# Nanobody design against a Planctomycetaceae chromo domain-containing protein

Target sequence (possibly one domain of the protein): MENELAMPAKRKKLASGAKVRLKAGSTIPEVPPVNADQWTGVVIEAKGRGDALQYIVEWDEETEQRMPADFIKACEETGLFYKMACLPHQDVEACE

Starting nanobody: EVQLVESGGGLVQAGGSLRLSCVASGIDFRISYMAWYRQPPGNERDWVATIFYDRTQYADSVKGRFTVSRDNAKNTLYLQMNSLEPEDTATYYCWDIMDKIWGQGTLVTVSS

Co-folded model of the target and the binder:
Amino acid sequence: MENELAMPAKRKKLASGAKVRLKAGSTIPEVPPVNADQWTGVVIEAKGRGDALQYIVEWDEETEQRMPADFIKACEETGLFYKMACLPHQDVEACE
Amino acid sequence: EVQLVESGGGLVQAGGSLRLSCVASGIDFRISYMAWYRQPPGNERDWVATIFYDRTQYADSVKGRFTVSRDNAKNTLYLQMNSLEPEDTATYYCWDIMDKIWGQGTLVTVSS
């Protein structure tokens, strides 16, 4: 049993298809500033190893519907994808 | 070290087509986050197209005319430009978004 009161869960490398949530206070690289607390999505692929491990995450439809319209427009104007992100493994956690 | 080299520019008549290449080294190209930008003479660089994983996005001015793609085996990003107009004249750059590395550019001139 890995779940202890007041202790963080053990970190595990996530597989493609794993459901994840962005940890509170984390930022999304390369996009305009946005409040992304509790954004959820699915791991598409992992990149790198060890401390450099990153996940490509595709946000779910529920998260997309919560994105501010001006954030979406700013991304589109600068060629930045708002529906996917490449995130450090430290910034995401498994959910469900 | 990440290095990007564009090629394929030249002189082309309006209505013509041209394919640009950007050869990359030092990155895992399959999952790279790459873009094409262009700088018209005397102007700022403007975004043209982006590719990330298997997703693409285009500036409104080039939608339906330009296609970005990549060949992961050759570490090469392509920009296929069709129905070229004089306003497409610019130096075209590839850009590695995550590593913040520009290529040196390739000049495209579209004559009327």

The target site combines strand residues (Ile44 to Lys47, Ile56, Met84, Cys86), a helical stretch (Cys75 to Thr78) and loop residues (Glu30, Gly79 to Phe81). Numbering is sequential along each chain rather than by an antibody scheme, and residues belong to the nanobody unless marked as the target's.

All structures and binding outcomes here are computed, and none has been tested experimentally. Each candidate is built on the running best and compared with it, beginning with the starting nanobody.

## CDR1 and CDR2 at the target's strands and Phe81 loop

Candidate 1 combines p.Arg30Phe and p.Phe52Trp. Arg30 forms a salt bridge with target Glu45, while Phe52 rests against target Ile56, Phe81, Met84 and Ala85. Predicted binding is essentially unchanged, so the starting design stays. Trp52 also reaches target Cys86, but Phe30 finds no stable partner and Tyr53 leaves target Met84. The gains and losses may cancel.

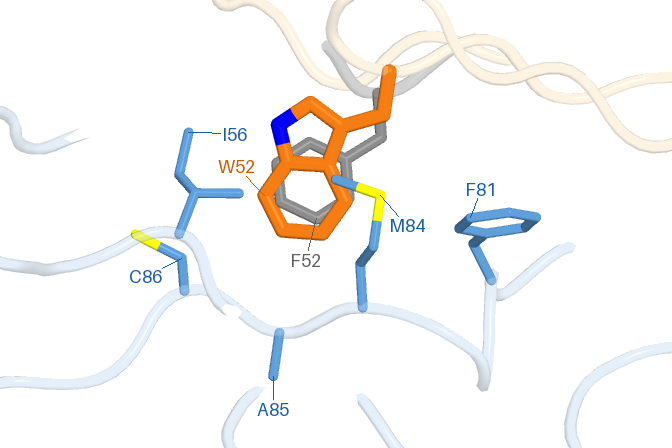
The p.Phe52Trp site, with the old side chain gray, the new one orange, and target Ile56, Phe81, Met84, Ala85 and Cys86 blue. Each close-up shows one of several predicted models, with close polar atoms joined by dashes; only those that persist from model to model count as bonds in the text.

Candidate 2 carries p.Thr50Tyr and p.Phe52Tyr. Both original residues touch target Phe81, and Thr50 hydrogen-bonds to the backbone of target Gly79. Predicted binding is greatly reduced. The model cannot place this nanobody reliably, which leaves the cause open, though a bulky ring may not fit where threonine sits close to the target backbone.

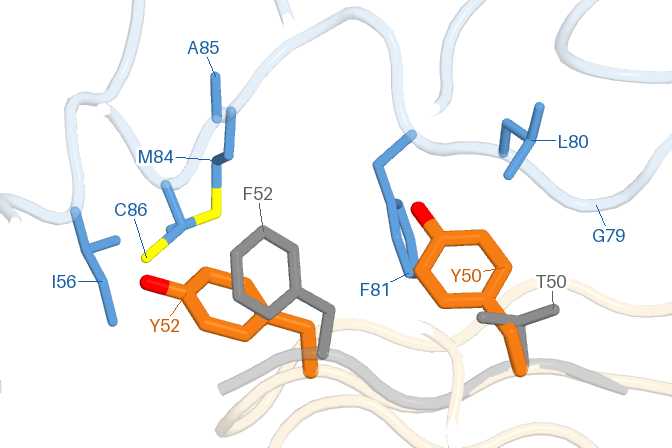
The p.Thr50Tyr and p.Phe52Tyr variant laid onto the earlier pose, near target Ile56, Gly79, Phe81 and Met84.

In candidate 3, p.Ile31Val shortens a side chain lying against target Lys47 and Ile56, and p.Thr50Arg replaces the threonine bonded to target Gly79. The pair comes out far behind in the prediction. No dependable binding mode emerges. Crowding at position 50 would fit both tyrosine and arginine, but neither is tested alone.

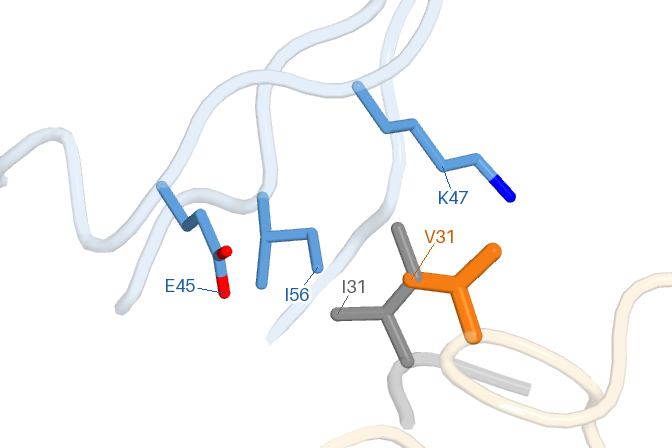
The p.Ile31Val site beside target Glu45, Lys47 and Ile56.

Candidate 4 pairs p.Arg30Tyr with p.Tyr33Phe. Arg30 is the salt-bridge partner of target Glu45, and Tyr33 both touches target Phe81 and hydrogen-bonds to its backbone. The change is predicted to diminish binding. The nanobody shifts, putting Tyr30 against target Lys47 and Phe33 against target Glu45 and Ile56, while Ile31 and Ile97 lose their contacts. Without its hydroxyl, the ring at 33 may no longer fix the nanobody's position.

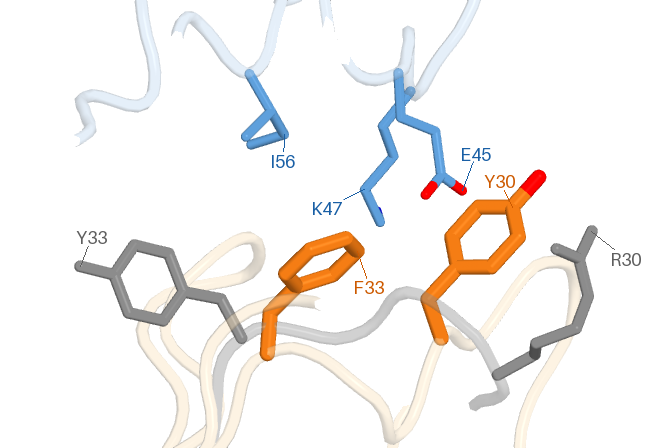
The p.Arg30Tyr and p.Tyr33Phe sites with target Glu45, Lys47 and Ile56, the old binder laid onto the new pose.

Candidate 5 introduces p.Arg55Met and p.Ile97Thr. Arg55 lies over target Phe81 and Met84 and pairs with target Glu58, while Ile97 in CDR3 touches target Glu30. Predicted binding is reduced. Met55 keeps the nonpolar contacts without the salt bridge, Thr97 only grazes target Glu30, and Phe52 loses target Ala85. Losses with nothing gained in return probably account for the result.

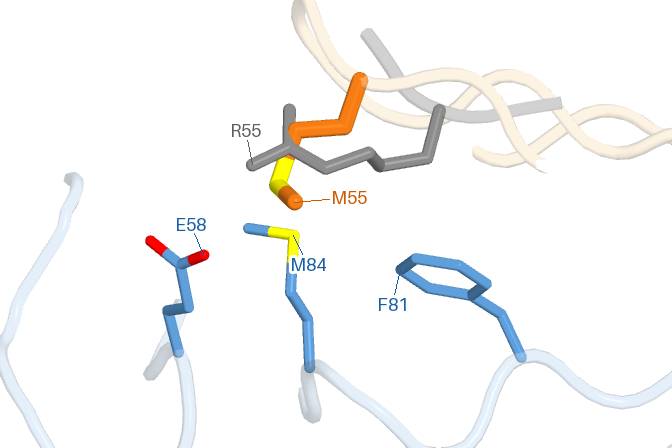
The p.Arg55Met site with target Glu58, Phe81 and Met84.

Candidate 6 makes two CDR2 substitutions, p.Tyr53Trp and p.Arg55Tyr. Tyr53 touches target Ile44 and Met84 and hydrogen-bonds to target Glu45, and Arg55 pairs with target Glu58. This candidate falls behind in the prediction. Trp53 extends to target Ile56 and Tyr55 still covers target Phe81 and Met84, but both polar links disappear. Ile31 and Tyr33 also lose packing, suggesting that the bulkier rings unsettle CDR1.

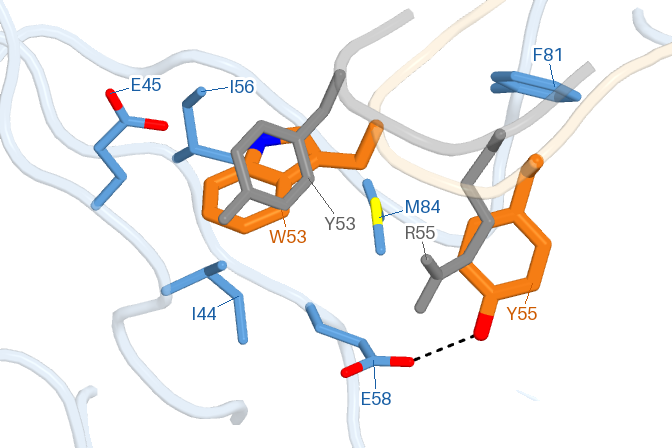
The p.Tyr53Trp and p.Arg55Tyr sites among target Ile44, Glu45, Ile56, Glu58, Phe81 and Met84.

In candidate 7, p.Ile31Gln replaces the residue on target Lys47 and Ile56, and p.Tyr33Asp replaces the ring on target Phe81. Modeled binding is reduced. Gln31 hydrogen-bonds to target Glu45, Ala46 and Lys47, but Asp33 makes no lasting contact. The new bonds at this exposed edge apparently cannot make up for the lost packing.

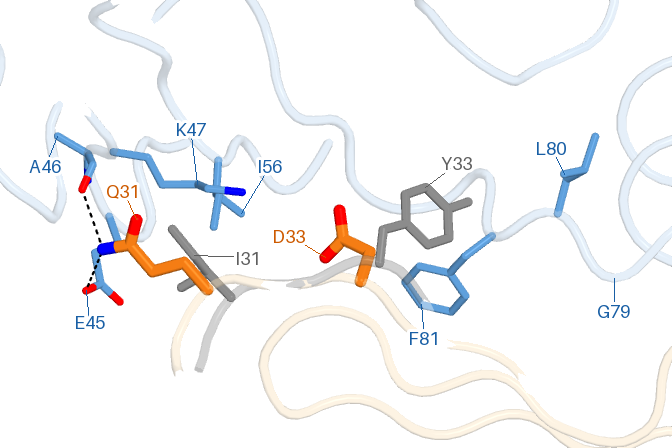
The p.Ile31Gln and p.Tyr33Asp sites with target Glu45 to Lys47, Ile56 and Gly79 to Phe81.

Candidate 8 applies p.Tyr33Ile, p.Arg55Tyr and p.Gln57Arg, all at residues that touch target Phe81. The combination is predicted to diminish binding sharply. Its placement is too uncertain to yield contacts, though rebuilding so much of the surface around one target ring may be the problem.

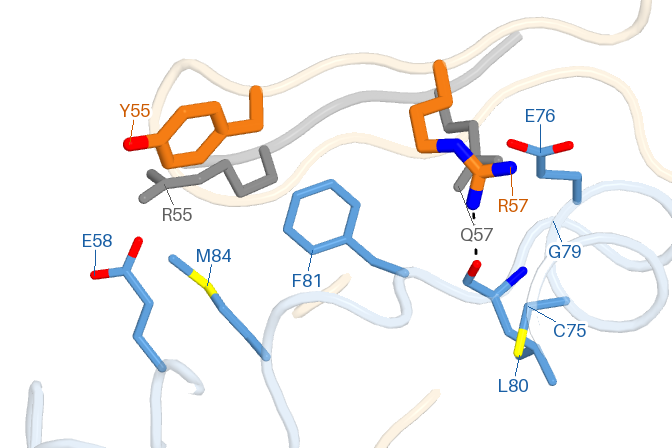
The p.Arg55Tyr and p.Gln57Arg sites near target Glu58, Glu76, Phe81 and Met84.

Candidate 9 has p.Tyr33Trp and p.Phe52Lys. Tyr33 bonds to the backbone of target Phe81, and Phe52 covers the adjoining hydrophobic patch. Predicted binding is much reduced. The model settles on no convincing arrangement. Tryptophan cannot reproduce the tyrosine hydroxyl, and lysine would bring a charge onto a nonpolar surface, so either could contribute.

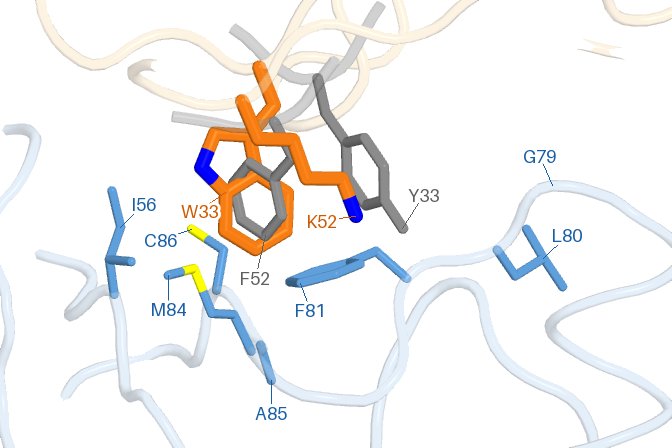
The p.Tyr33Trp and p.Phe52Lys sites near target Ile56, Gly79, Phe81 and Met84.

## The acidic rim and the hydrophobic center

Candidate 10 combines p.Gln57Lys and p.Met98Arg. Gln57 leans on target Phe81, and Met98 on target Glu30. Predicted binding is improved, and this becomes the running best. Lys57 forms a salt bridge with target Glu76, lies along target Gly79 and Phe81, and hydrogen-bonds to the backbone of target Leu80. Arg98 pairs with target Glu30, and Tyr33 and Ile97 gain packing on target Leu80. Matching positive charges to the acidic rim plausibly outweighs the loss of the Arg30 salt bridge and of the Tyr53 contact with target Met84.

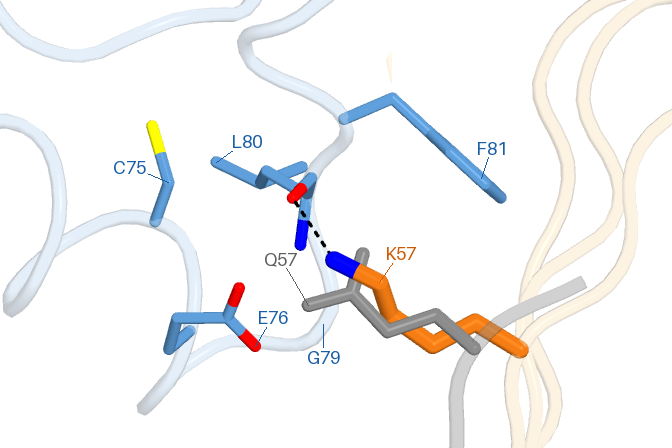
The p.Gln57Lys site with target Cys75, Glu76, Gly79, Leu80 and Phe81.

Candidate 11 carries p.Phe52Tyr and p.Tyr53Arg. Phe52 now touches target Phe81 and Met84 to Cys86, while Tyr53 covers target Ile44, Glu45 and Ile56 and hydrogen-bonds to the glutamate. The pair comes out behind in the prediction. The nanobody moves, Tyr52 reaches target Ile44, Glu45 and Ile56, and Arg53 keeps only a salt bridge to that glutamate. Tyr33 loses packing and Arg98 its salt bridge, so the new charge pair may come at the expense of the wider fit.

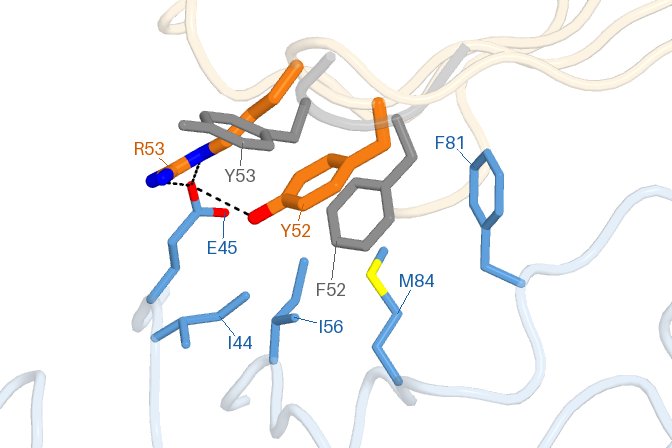
The p.Phe52Tyr and p.Tyr53Arg sites with target Ile44, Glu45, Ile56, Phe81 and Met84, the old binder laid onto the new pose.

In candidate 12, p.Arg55Ile alters a contact with target Phe81 and Met84, and p.Arg98Thr replaces the partner of target Glu30. Predicted binding is heavily reduced. There is no trustworthy complex to inspect, but both replacements are shorter and beta-branched, and may lack the necessary reach.

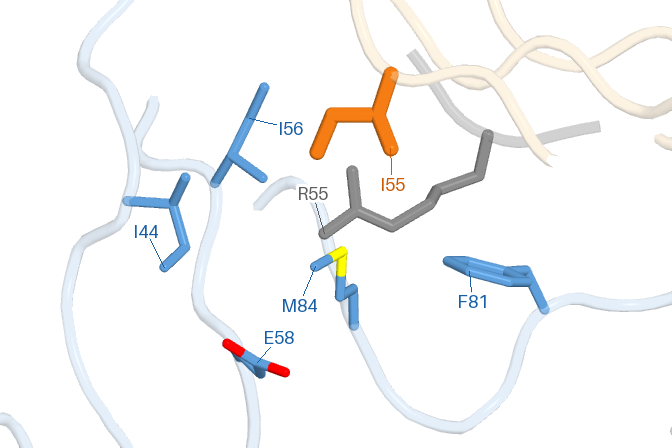
The p.Arg55Ile site near target Ile44, Ile56, Glu58, Phe81 and Met84.

Candidate 13 pairs p.Tyr33Asn with p.Arg55Ile. Tyr33 spans target Glu30, Leu80 and Phe81, and Arg55 covers target Phe81 and Met84. The prediction puts this candidate far behind. Asn33 retains only target Glu30 and Ile55 only target Phe81, while Lys57 loses its contact with target Gly79 and its backbone bond to target Leu80. The grip on the whole loop seems to loosen.

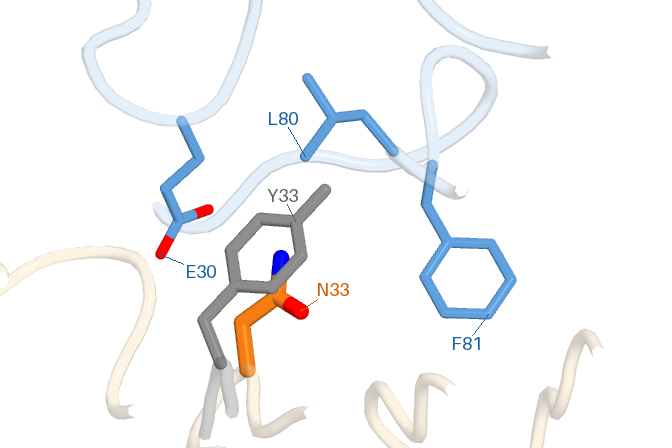
The p.Tyr33Asn site with target Glu30, Leu80 and Phe81.

Candidate 14 introduces p.Phe52Trp on the hydrophobic patch and p.Arg98Pro at the salt bridge to target Glu30. These substitutions are predicted to diminish binding. Trp52 adds target Ile56 and Arg30 regains its salt bridge, but Pro98 merely brushes the target, and Tyr33 and Tyr53 lose packing. Since Trp52 also appears in the neutral candidate 1, proline is the likelier cause.

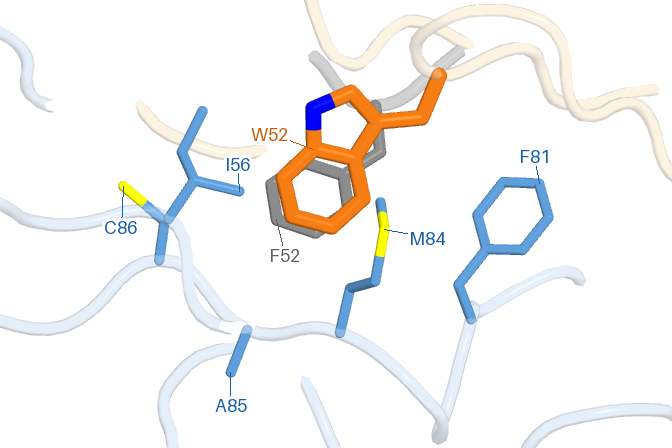
The p.Phe52Trp site among target Ile56, Phe81, Met84, Ala85 and Cys86.

Candidate 15 makes p.Tyr33Arg, p.Tyr53Arg and p.Ile97Thr. Tyr33 and Ile97 both touch target Glu30 and Leu80, and Tyr53 lies on the strand bearing target Glu45. Modeled binding is greatly reduced. No credible docking results, which suggests that nearby glutamates are not reason enough to trade this much packing for charge.

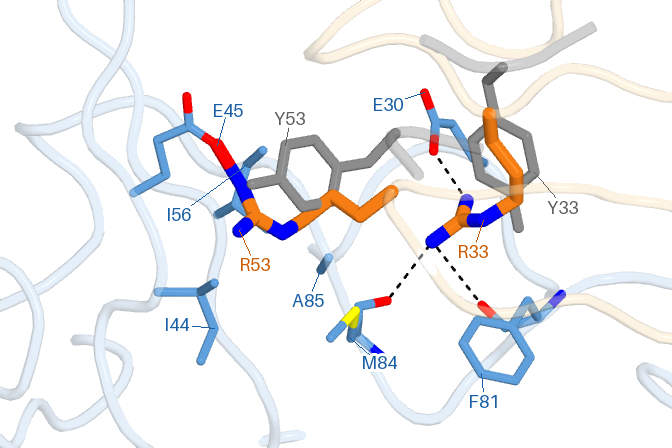
The p.Tyr33Arg and p.Tyr53Arg sites near target Glu30, Ile44, Glu45, Ile56 and Phe81.

## The Lys47 edge, CDR3 and CDR2

Candidate 16 combines p.Phe29Asp, at a residue with no regular target contact, and p.Arg98Met, which returns the partner of target Glu30 to its starting identity. The pair is predicted to boost binding and becomes the running best. Asp29 sits against target Lys47 and hydrogen-bonds to it through its own backbone. Met98 touches target Glu30 and Cys86, while Tyr33 loses target Leu80. An acidic residue may suit the lysine's surroundings, and the Arg98 salt bridge appears dispensable when another long side chain takes its place.

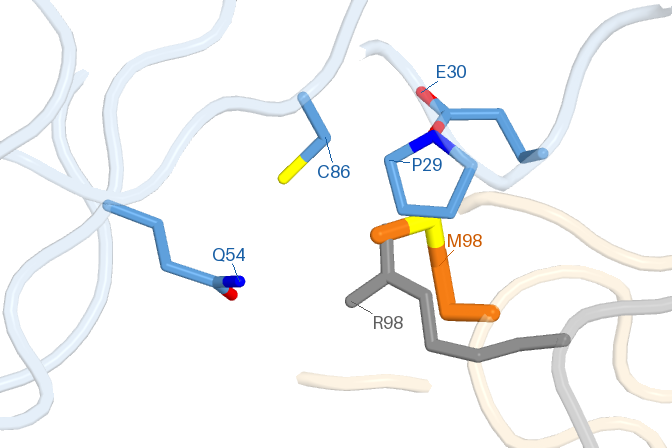
The p.Arg98Met site with target Pro29, Glu30, Gln54 and Cys86.

Candidate 17 carries p.Phe52Tyr, p.Arg55Leu and p.Ile97Phe. In the running best, Phe52 covers the hydrophobic patch, Arg55 touches target Phe81 and Met84 and pairs with target Glu58, and Ile97 touches target Leu80. Predicted binding is improved, and all three substitutions are kept. Tyr52 hydrogen-bonds to target Glu45 and packs against target Ile44, Ile56, Phe81 and Met84. Leu55 touches only target Phe81, and Phe97 stays on target Leu80. Asp28 and Arg30 gain bonds to the target's Ala46–Lys47 edge, while Tyr53 and Met98 lose some packing. The added hydrogen bonds may drive the gain, but Tyr52 also occurs in candidates that fall behind, so its value probably depends on its neighbors.

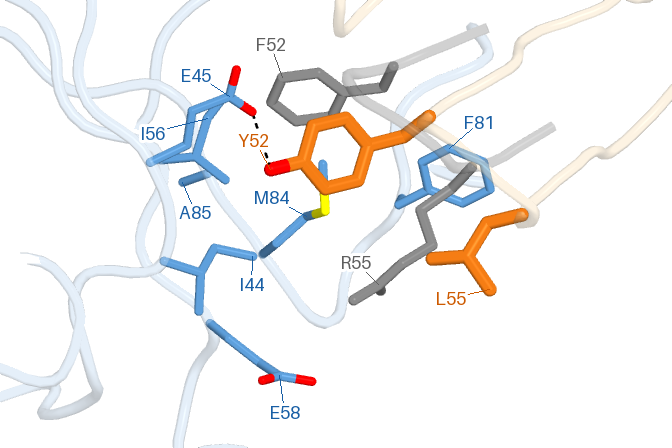
The p.Phe52Tyr and p.Arg55Leu sites with target Ile44, Glu45, Ile56, Glu58, Phe81, Met84 and Ala85.

## The whole interface

Candidate 17 is the overall best, with a confidently modeled interface and predicted binding far ahead of the start. It carries p.Phe29Asp, p.Phe52Tyr, p.Arg55Leu, p.Gln57Lys and p.Ile97Phe.

Final nanobody: EVQLVESGGGLVQAGGSLRLSCVASGIDDRISYMAWYRQPPGNERDWVATIYYDLTKYADSVKGRFTVSRDNAKNTLYLQMNSLEPEDTATYYCWDFMDKIWGQGTLVTVSS

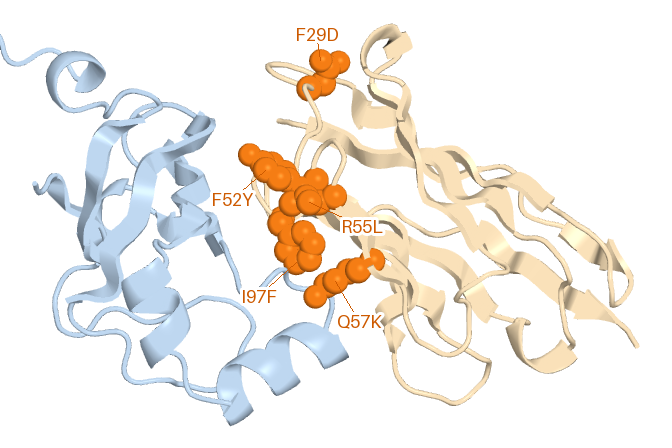
The final complex, with the target pale blue, the nanobody pale orange and the side chains that differ from the start as orange spheres.

The predictions favor a binder that surrounds target Phe81 and bonds to the backbone of its loop. Tyr33 supplies a ring and a hydroxyl, compact Thr50 bonds to target Gly79, and framework Tyr37 and Trp47 meet target Thr78. Lys57 follows the loop and reaches target Glu76. Position 52 favors an aromatic ring over target Ile56 and Met84, while leucine at 55 can do without the salt bridge to target Glu58.

At the edges, the models favor polar partners for target Glu45 (Arg30, Ser32, Tyr52 and Tyr53) and an acidic CDR1 near target Lys47. In CDR3 they favor a sizable hydrophobic residue at 97 and a long side chain at 98, flanked by Asp99 paired with target Lys47 and Lys100 paired with target Glu30.

Every candidate changes several residues, so the cautions are inferences. The predictions argue against replacing Tyr33 or Tyr53, enlarging Thr50, putting lysine at 52, shortening residue 98, and gaining polar contacts at the cost of packing around target Phe81.